Substitutions in a minibinder directed at a YbaB/EbfC family protein

The target was a YbaB/EbfC family nucleoid-associated protein from Fodinicola, with the sequence: MAYGSGGADSYRSAGRFGWWCRDTIATMSASYYASIADIANRLRTLRDEAAKMSATADSPDGLVRATVNARGELLELELDERIYRTADSVALAATINATIQSAATLLEADLAVRSGELFPEESA

The starting minibinder, 75 residues long, had the sequence: MKKFKEKIEKLEKLMDKLMKSSDGKEFSFRSFLELIESAVDILDSDDLSEEEKKYIIKMVEFVIKFYIKYLRKSQ

Structure prediction before any mutation:
Amino acid sequence: MAYGSGGADSYRSAGRFGWWCRDTIATMSASYYASIADIANRLRTLRDEAAKMSATADSPDGLVRATVNARGELLELELDERIYRTADSVALAATINATIQSAATLLEADLAVRSGELFPEESA
Amino acid sequence: MKKFKEKIEKLEKLMDKLMKSSDGKEFSFRSFLELIESAVDILDSDDLSEEEKKYIIKMVEFVIKFYIKYLRKSQ
């Protein structure tokens, strides 16, 4: 019994998508098989580019700017001097949190664009 | 050497979680990246047959394309 060719009695998985993936590979054309090395290189490219990605967001009030990377690290946090005029530290902390999340959302969008470029629809 | 079943179990669980979620917010951006990194690590190992590599590649390509479509619908 060949791995990934179907008939996977020993692979009774807890999830149906594992089984679905094995069936999908079994029905795929030989032309996809011939491109395995190319697809692996695209995947490595995506991994490497994602590791270098960062995104920056500003709070609506302009007091906070945050930059994050794909690993979830906060690379930079810029606070406008006007924050010293505010006595509401709870509101400032909430704004910082929201700005960091906004930067993460922008990064996700950038990654989705790049992923689509590296793994385009097969209509072409 | 590591067994193919053990290597792909994490990928299959991540894919299963993605496909089961009616709200993709539980299958976060971080989980997607973890899937990418794990797949590359497995593919770079010396102990996979060509058929095993093909299975992993196809699985991950499908998940990437599915996730991209999901993100577009959520936006």

Every structure and outcome described here reflects a computed view of the interface rather than a laboratory measurement.

The first design introduced F29L+L33A+K54R into the starting binder, which served as the initial reference. Predicted binding was essentially unchanged, and the reference was kept. In binder helix 2, both smaller side chains lost contact with target L111, while R54 in helix 3 reached target Y32 as well as I36. The binder shifted, and its E37 formed a salt bridge with target R71, so gains and losses may have cancelled.

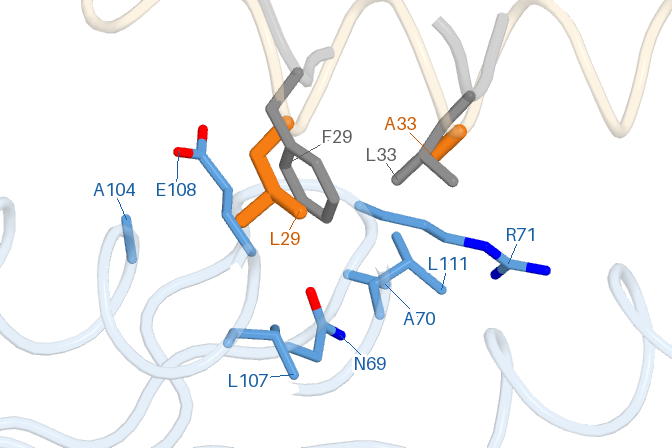
F29L+L33A near target A70, R71, L107, E108 and L111, with old side chains in gray, new ones in orange and target residues in blue. Dashes in these pictures mark polar contacts in a single prediction; the text follows the consensus of the predictions, so the two can differ.

The substitution E61K, in helix 3, was predicted to be beneficial. The original glutamate had rested against target F119, close to the like charge of target E122. In a shifted pose, the lysine formed salt bridges with target E121 and E122. Exchanging repulsion for attraction probably accounted for the gain, and this design became the reference.

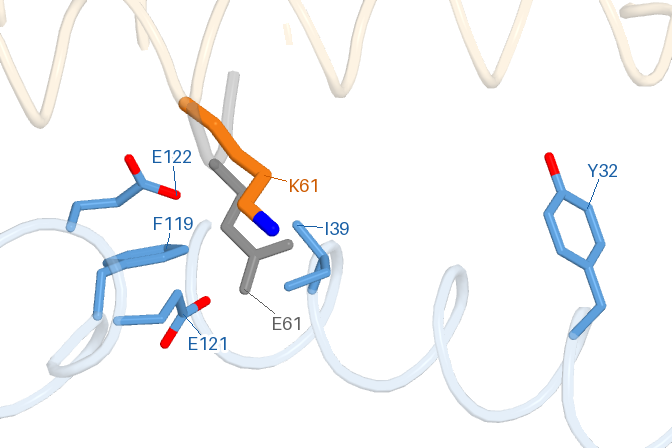
E61K beside target F119, E121 and E122.

With E37L in helix 2, predicted binding was much weaker, and the substitution was discarded. The leucine lay against target R47, which the glutamate had only grazed, but binder L33 lost target L111 and binder V40 lost target R44. A nonpolar side chain may be poorly suited to this basic patch, although the contacts hardly explained the size of the loss.

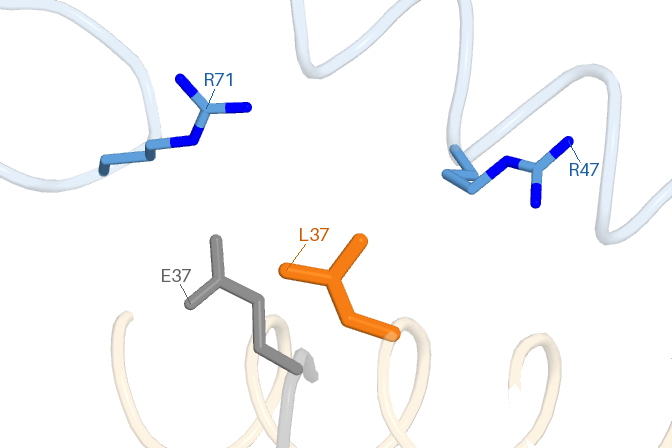
E37L with target R47 and R71.

F29I+F32I was computed to be unfavorable. Both isoleucines kept the partners of the helix 2 phenylalanines, including target L111, and I29 added target L107. The binder moved, however, and its K61 lost the salt bridge to target E121. The cost may have arisen from this displacement, and could not be assigned to either substitution alone.

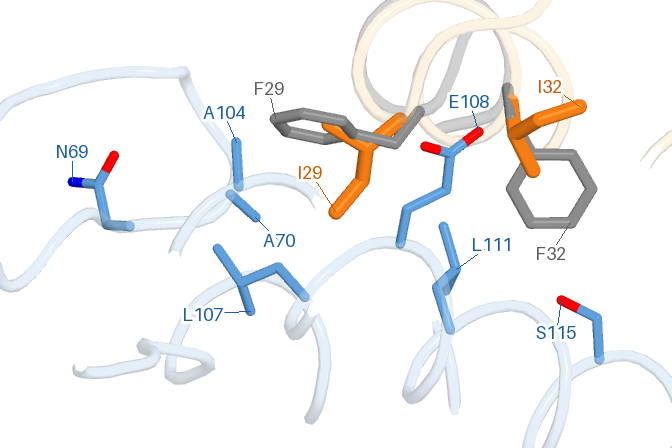
F29I+F32I among target A70, L107, E108 and L111.

The next design, L33R+Y67D, weakened predicted binding. Binder L33 in helix 2 and Y67 in helix 3 had both leaned on target L111. Afterward, R33 retained only target A70, and D67 made marginal contact with target A112 and S115. Replacing two neighbors of a leucine with charged residues plausibly left that hydrophobic surface less well covered.

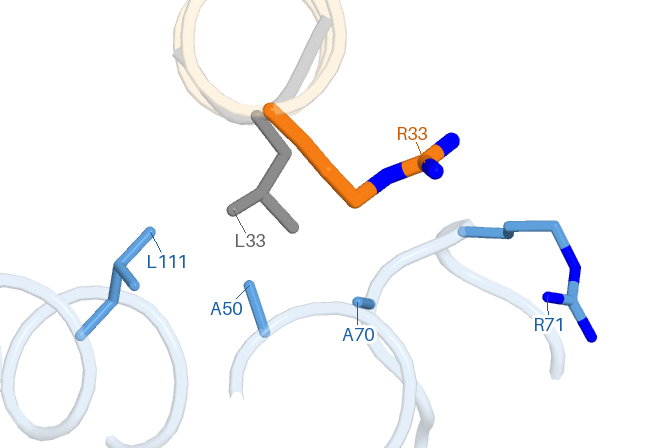
L33R near target A50, A70, R71 and L111.

In helix 3, K61F+K65R was predicted to be deleterious. The phenylalanine settled against target I39 and F119 in an altered pose, giving up the salt bridges to target E121 and E122. R65 made a hydrogen bond to the backbone of target P120, whereas K65 had touched target E122. The new contacts apparently did not compensate for the lost charge pairing.

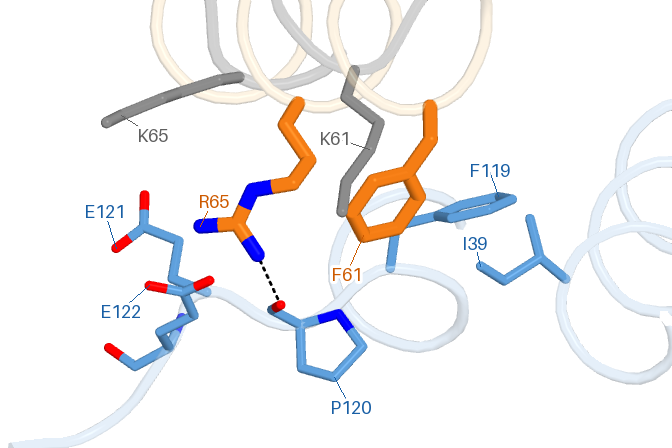
K61F+K65R with target I39, F119, P120, E121 and E122.

For L43A+K54R+L71K, predicted binding was weaker than that of the reference. Binder A43, in helix 2, sat against target A40, which the leucine had only brushed. In helix 3, position 54 moved from target Y32 to target I36, and K71 added a salt bridge to target E108 while keeping the leucine's contacts. The pose shifted, but these seemingly reasonable contacts offered no clear cause for the decline.

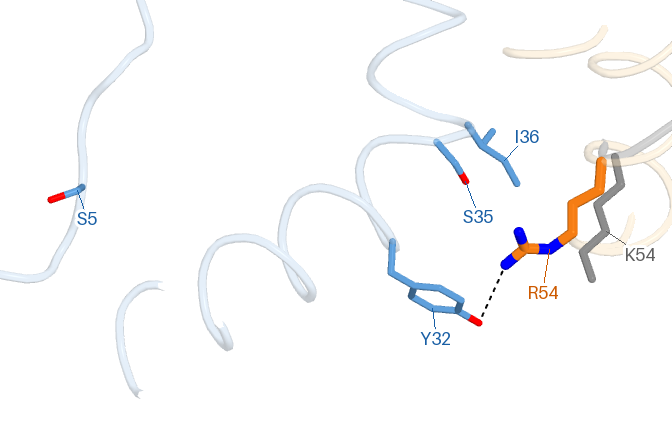
K54R near target Y32, S35 and I36.

The single substitution F32K was computed to be unfavorable. The lysine still touched target L111 and formed a salt bridge with target E108, but the binder repositioned and its L33 left target L111. Together with the earlier design containing F32I, this suggested that an aromatic ring suited the site, and that a new charge pair could not replace its hydrophobic bulk.

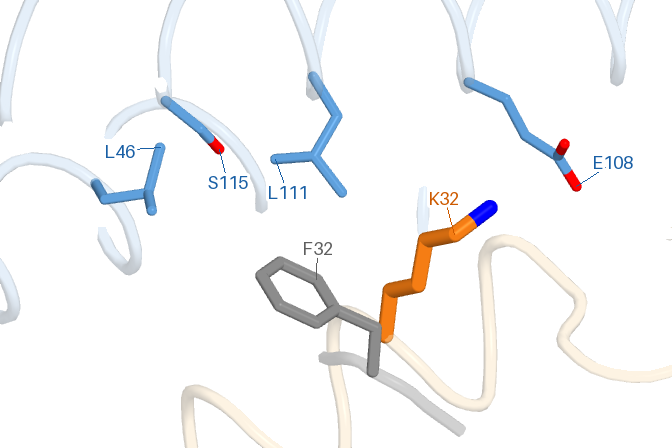
F32K beside target L46, E108, L111 and S115.

S28T+K65R strengthened predicted binding, and both substitutions joined E61K in the reference. Position 28, in a binder loop, had no persistent target contact before or after. R65 added a salt bridge to target E122, which the lysine had merely touched, and binder I64 also reached that glutamate. The added pairing was a plausible cause, though it was not isolated from S28T. The result also pointed to K61F as the likelier liability in K61F+K65R.

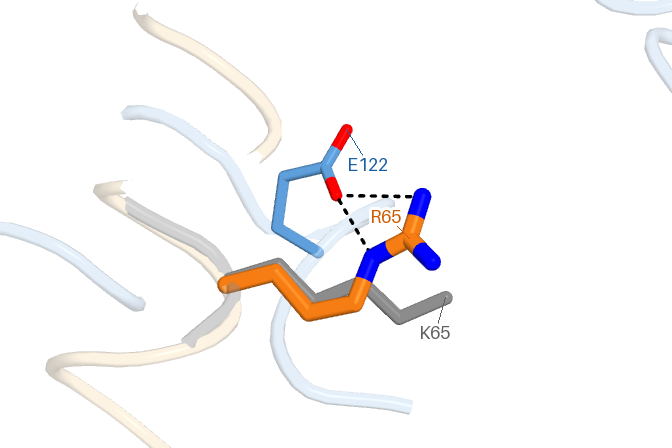
K65R and target E122, with the old binder superimposed on the new pose.

E37R+E50D was predicted to be neutral and was not retained. Arginine at position 37 lay against target R47 as the glutamate now did, and shortening residue 50 in helix 3 removed only a glancing contact with target I36. Since charge reversal was tolerated where leucine had not been, polarity may have mattered more than negative charge at position 37.

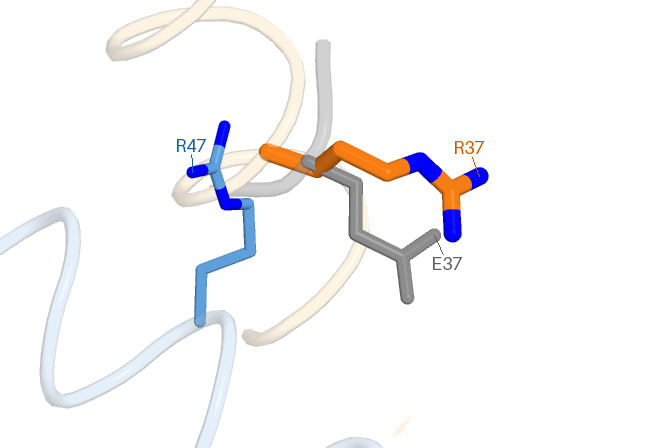
E37R next to target R47.

Three substitutions in helix 3, E50I+K53I+K58W, were computed to be strongly unfavorable. Binder K53 had rested on target I36, and K58 on target W20 and T24. Of the replacements, I53 scarcely reached target I36, while I50 and W58 found no consistent partner. The pose changed, and binder Y55 lost target W20. The added hydrophobic surface thus appeared to disturb existing contacts without itself engaging the target.

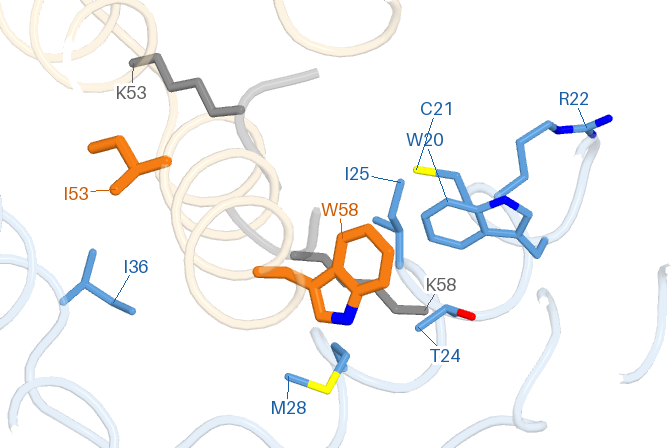
K53I+K58W with target W20, T24, I25, M28 and I36.

R72K, near the binder's C terminus, left predicted binding about the same, and the reference stood. The arginine had formed a hydrogen bond to the backbone of target S123, whereas the lysine only skimmed that residue. This peripheral bond seemed to contribute little.

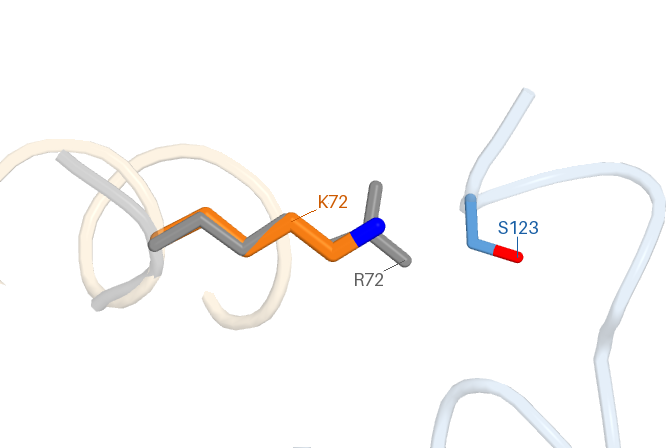
R72K beside target S123.

With F29A, predicted binding was stronger, and the design became the new reference. The phenylalanine had contacted target A70, A104, L107, E108 and L111, whereas the alanine made only a backbone hydrogen bond to target E108. Elsewhere in helix 2, however, the backbone of R30 bonded to that of target A70, I36 met target R47, and E37 formed a salt bridge with target R71. Removing the ring probably let the helix seat better. The leucine and isoleucine tried earlier, each alongside other substitutions, may have been too bulky to give the same benefit.

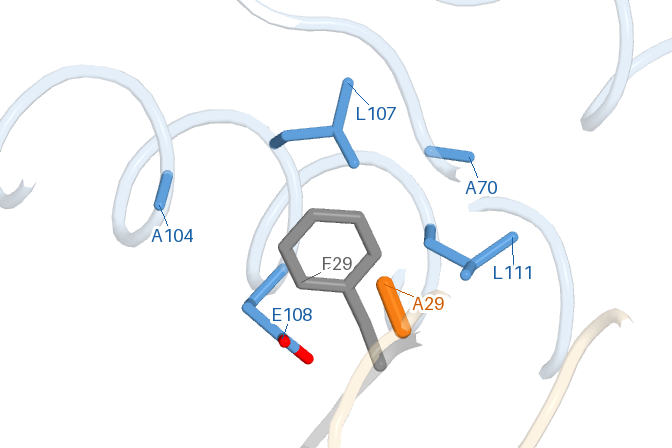
F29A among target A70, A104, L107, E108 and L111.

The pair E37D+I57Q was predicted to be deleterious. Aspartate stayed against target R47 but lost the salt bridge to target R71, presumably for lack of reach. In helix 3, Q57 kept the isoleucine's contact with target I39 but not with target I36, and binder K61 parted from target E121. Either substitution could have been responsible.

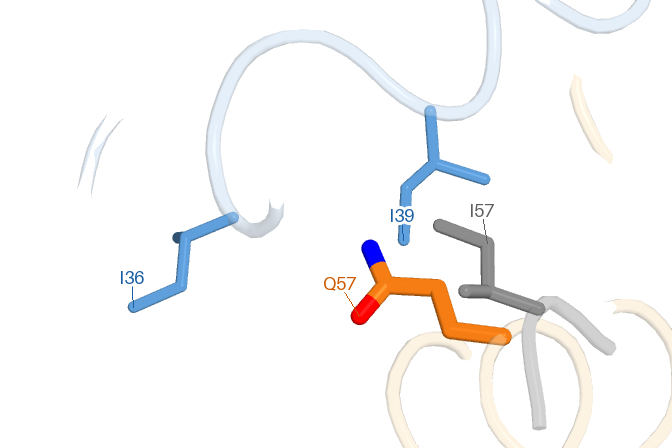
I57Q with target I36 and I39.

A29K+V40E, both in helix 2, made predicted binding much weaker. The lysine covered much of the surface once occupied by F29, and binder R30 lost its backbone bond to target A70, consistent with a preference for a small residue at position 29. E40 formed salt bridges with target R44 and R47, but also put a charge beside target L43, where valine had offered a nonpolar surface. The two effects could not be separated.

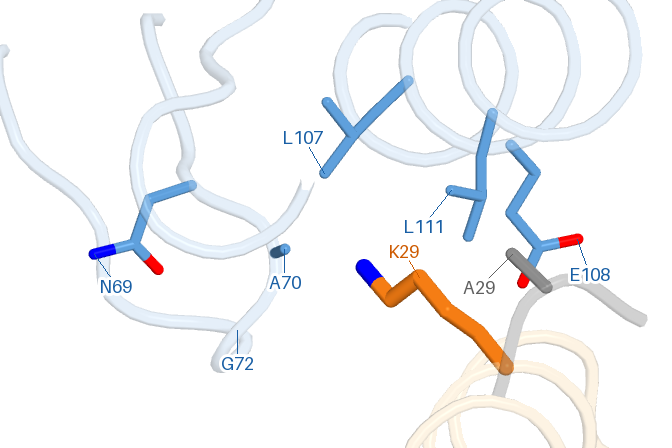
A29K near target A70, L107, E108 and L111.

The loop substitution S21A was computed to be neutral and was not carried forward. Neither serine nor alanine made lasting contact with the target, so the hydroxyl appeared to have no role at the interface.

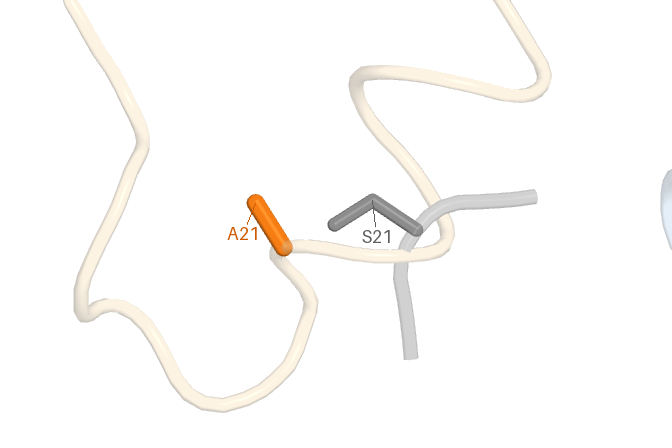
S21A, with no target residue near enough to be shown.

L43Q+I57Q+L71V was predicted to be beneficial and replaced the reference. Whereas binder L43 had made only slight contact with target L43, Q43 lay against target A40 and formed a hydrogen bond to its backbone. Q57 preserved contact with target I36 and I39 and bonded to the backbone of the former. V71 kept target A112 but released target E108. The glutamine amides may have anchored the binder along this target helix, although no substitution was tested alone. Q57 had made no such bond in E37D+I57Q, so its value probably depended on context.

This design was the best overall, combining S28T+F29A+L43Q+I57Q+E61K+K65R+L71V. Its predicted binding was far stronger than that of the starting binder, and its interface was modelled with confidence. Its sequence was: MKKFKEKIEKLEKLMDKLMKSSDGKEFTARSFLELIESAVDIQDSDDLSEEEKKYIQKMVKFVIRFYIKYVRKSQ

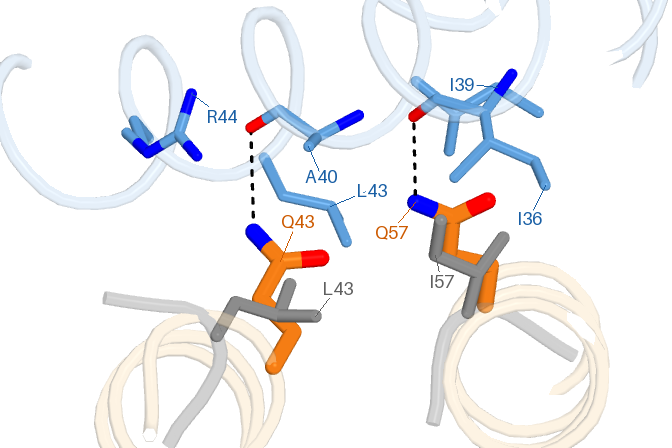
L43Q+I57Q with target I36, I39, A40, L43 and R44.



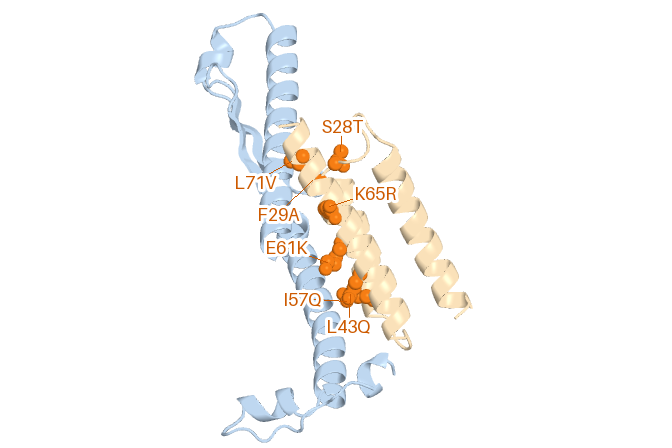
The whole final complex, with the target in pale blue, the binder in pale orange and the side chains that differ from the start as orange spheres.

Overall, the predictions favored an interface carried by binder helices 2 and 3. The clearest preferences, each supported by a single substitution, were a positive charge at position 61, facing target E121 and E122, and a small side chain at position 29, where helix 2 approached target A70. They also favored an aromatic residue at position 32 and a long polar one at position 37, near target R47 and R71. Combined substitutions gave more tentative support to arginine at 65, glutamines able to reach the target backbone at 43 and 57, and retention of L33, V40 and Y67. Binder D44 paired with target R44, and binder V60 and I64 covered target L43 and F119, but these positions were never varied.

The predictions argued against leucine at position 37, against hydrophobic replacement of the charged group of positions 50, 53 and 58, and against designs that placed charges beside target L111 or L43. New salt bridges accompanied gains at the target's acidic C-terminal end, but designs that obtained them by giving up nonpolar residues at binder positions 32, 40 or 71 were all predicted to bind more weakly.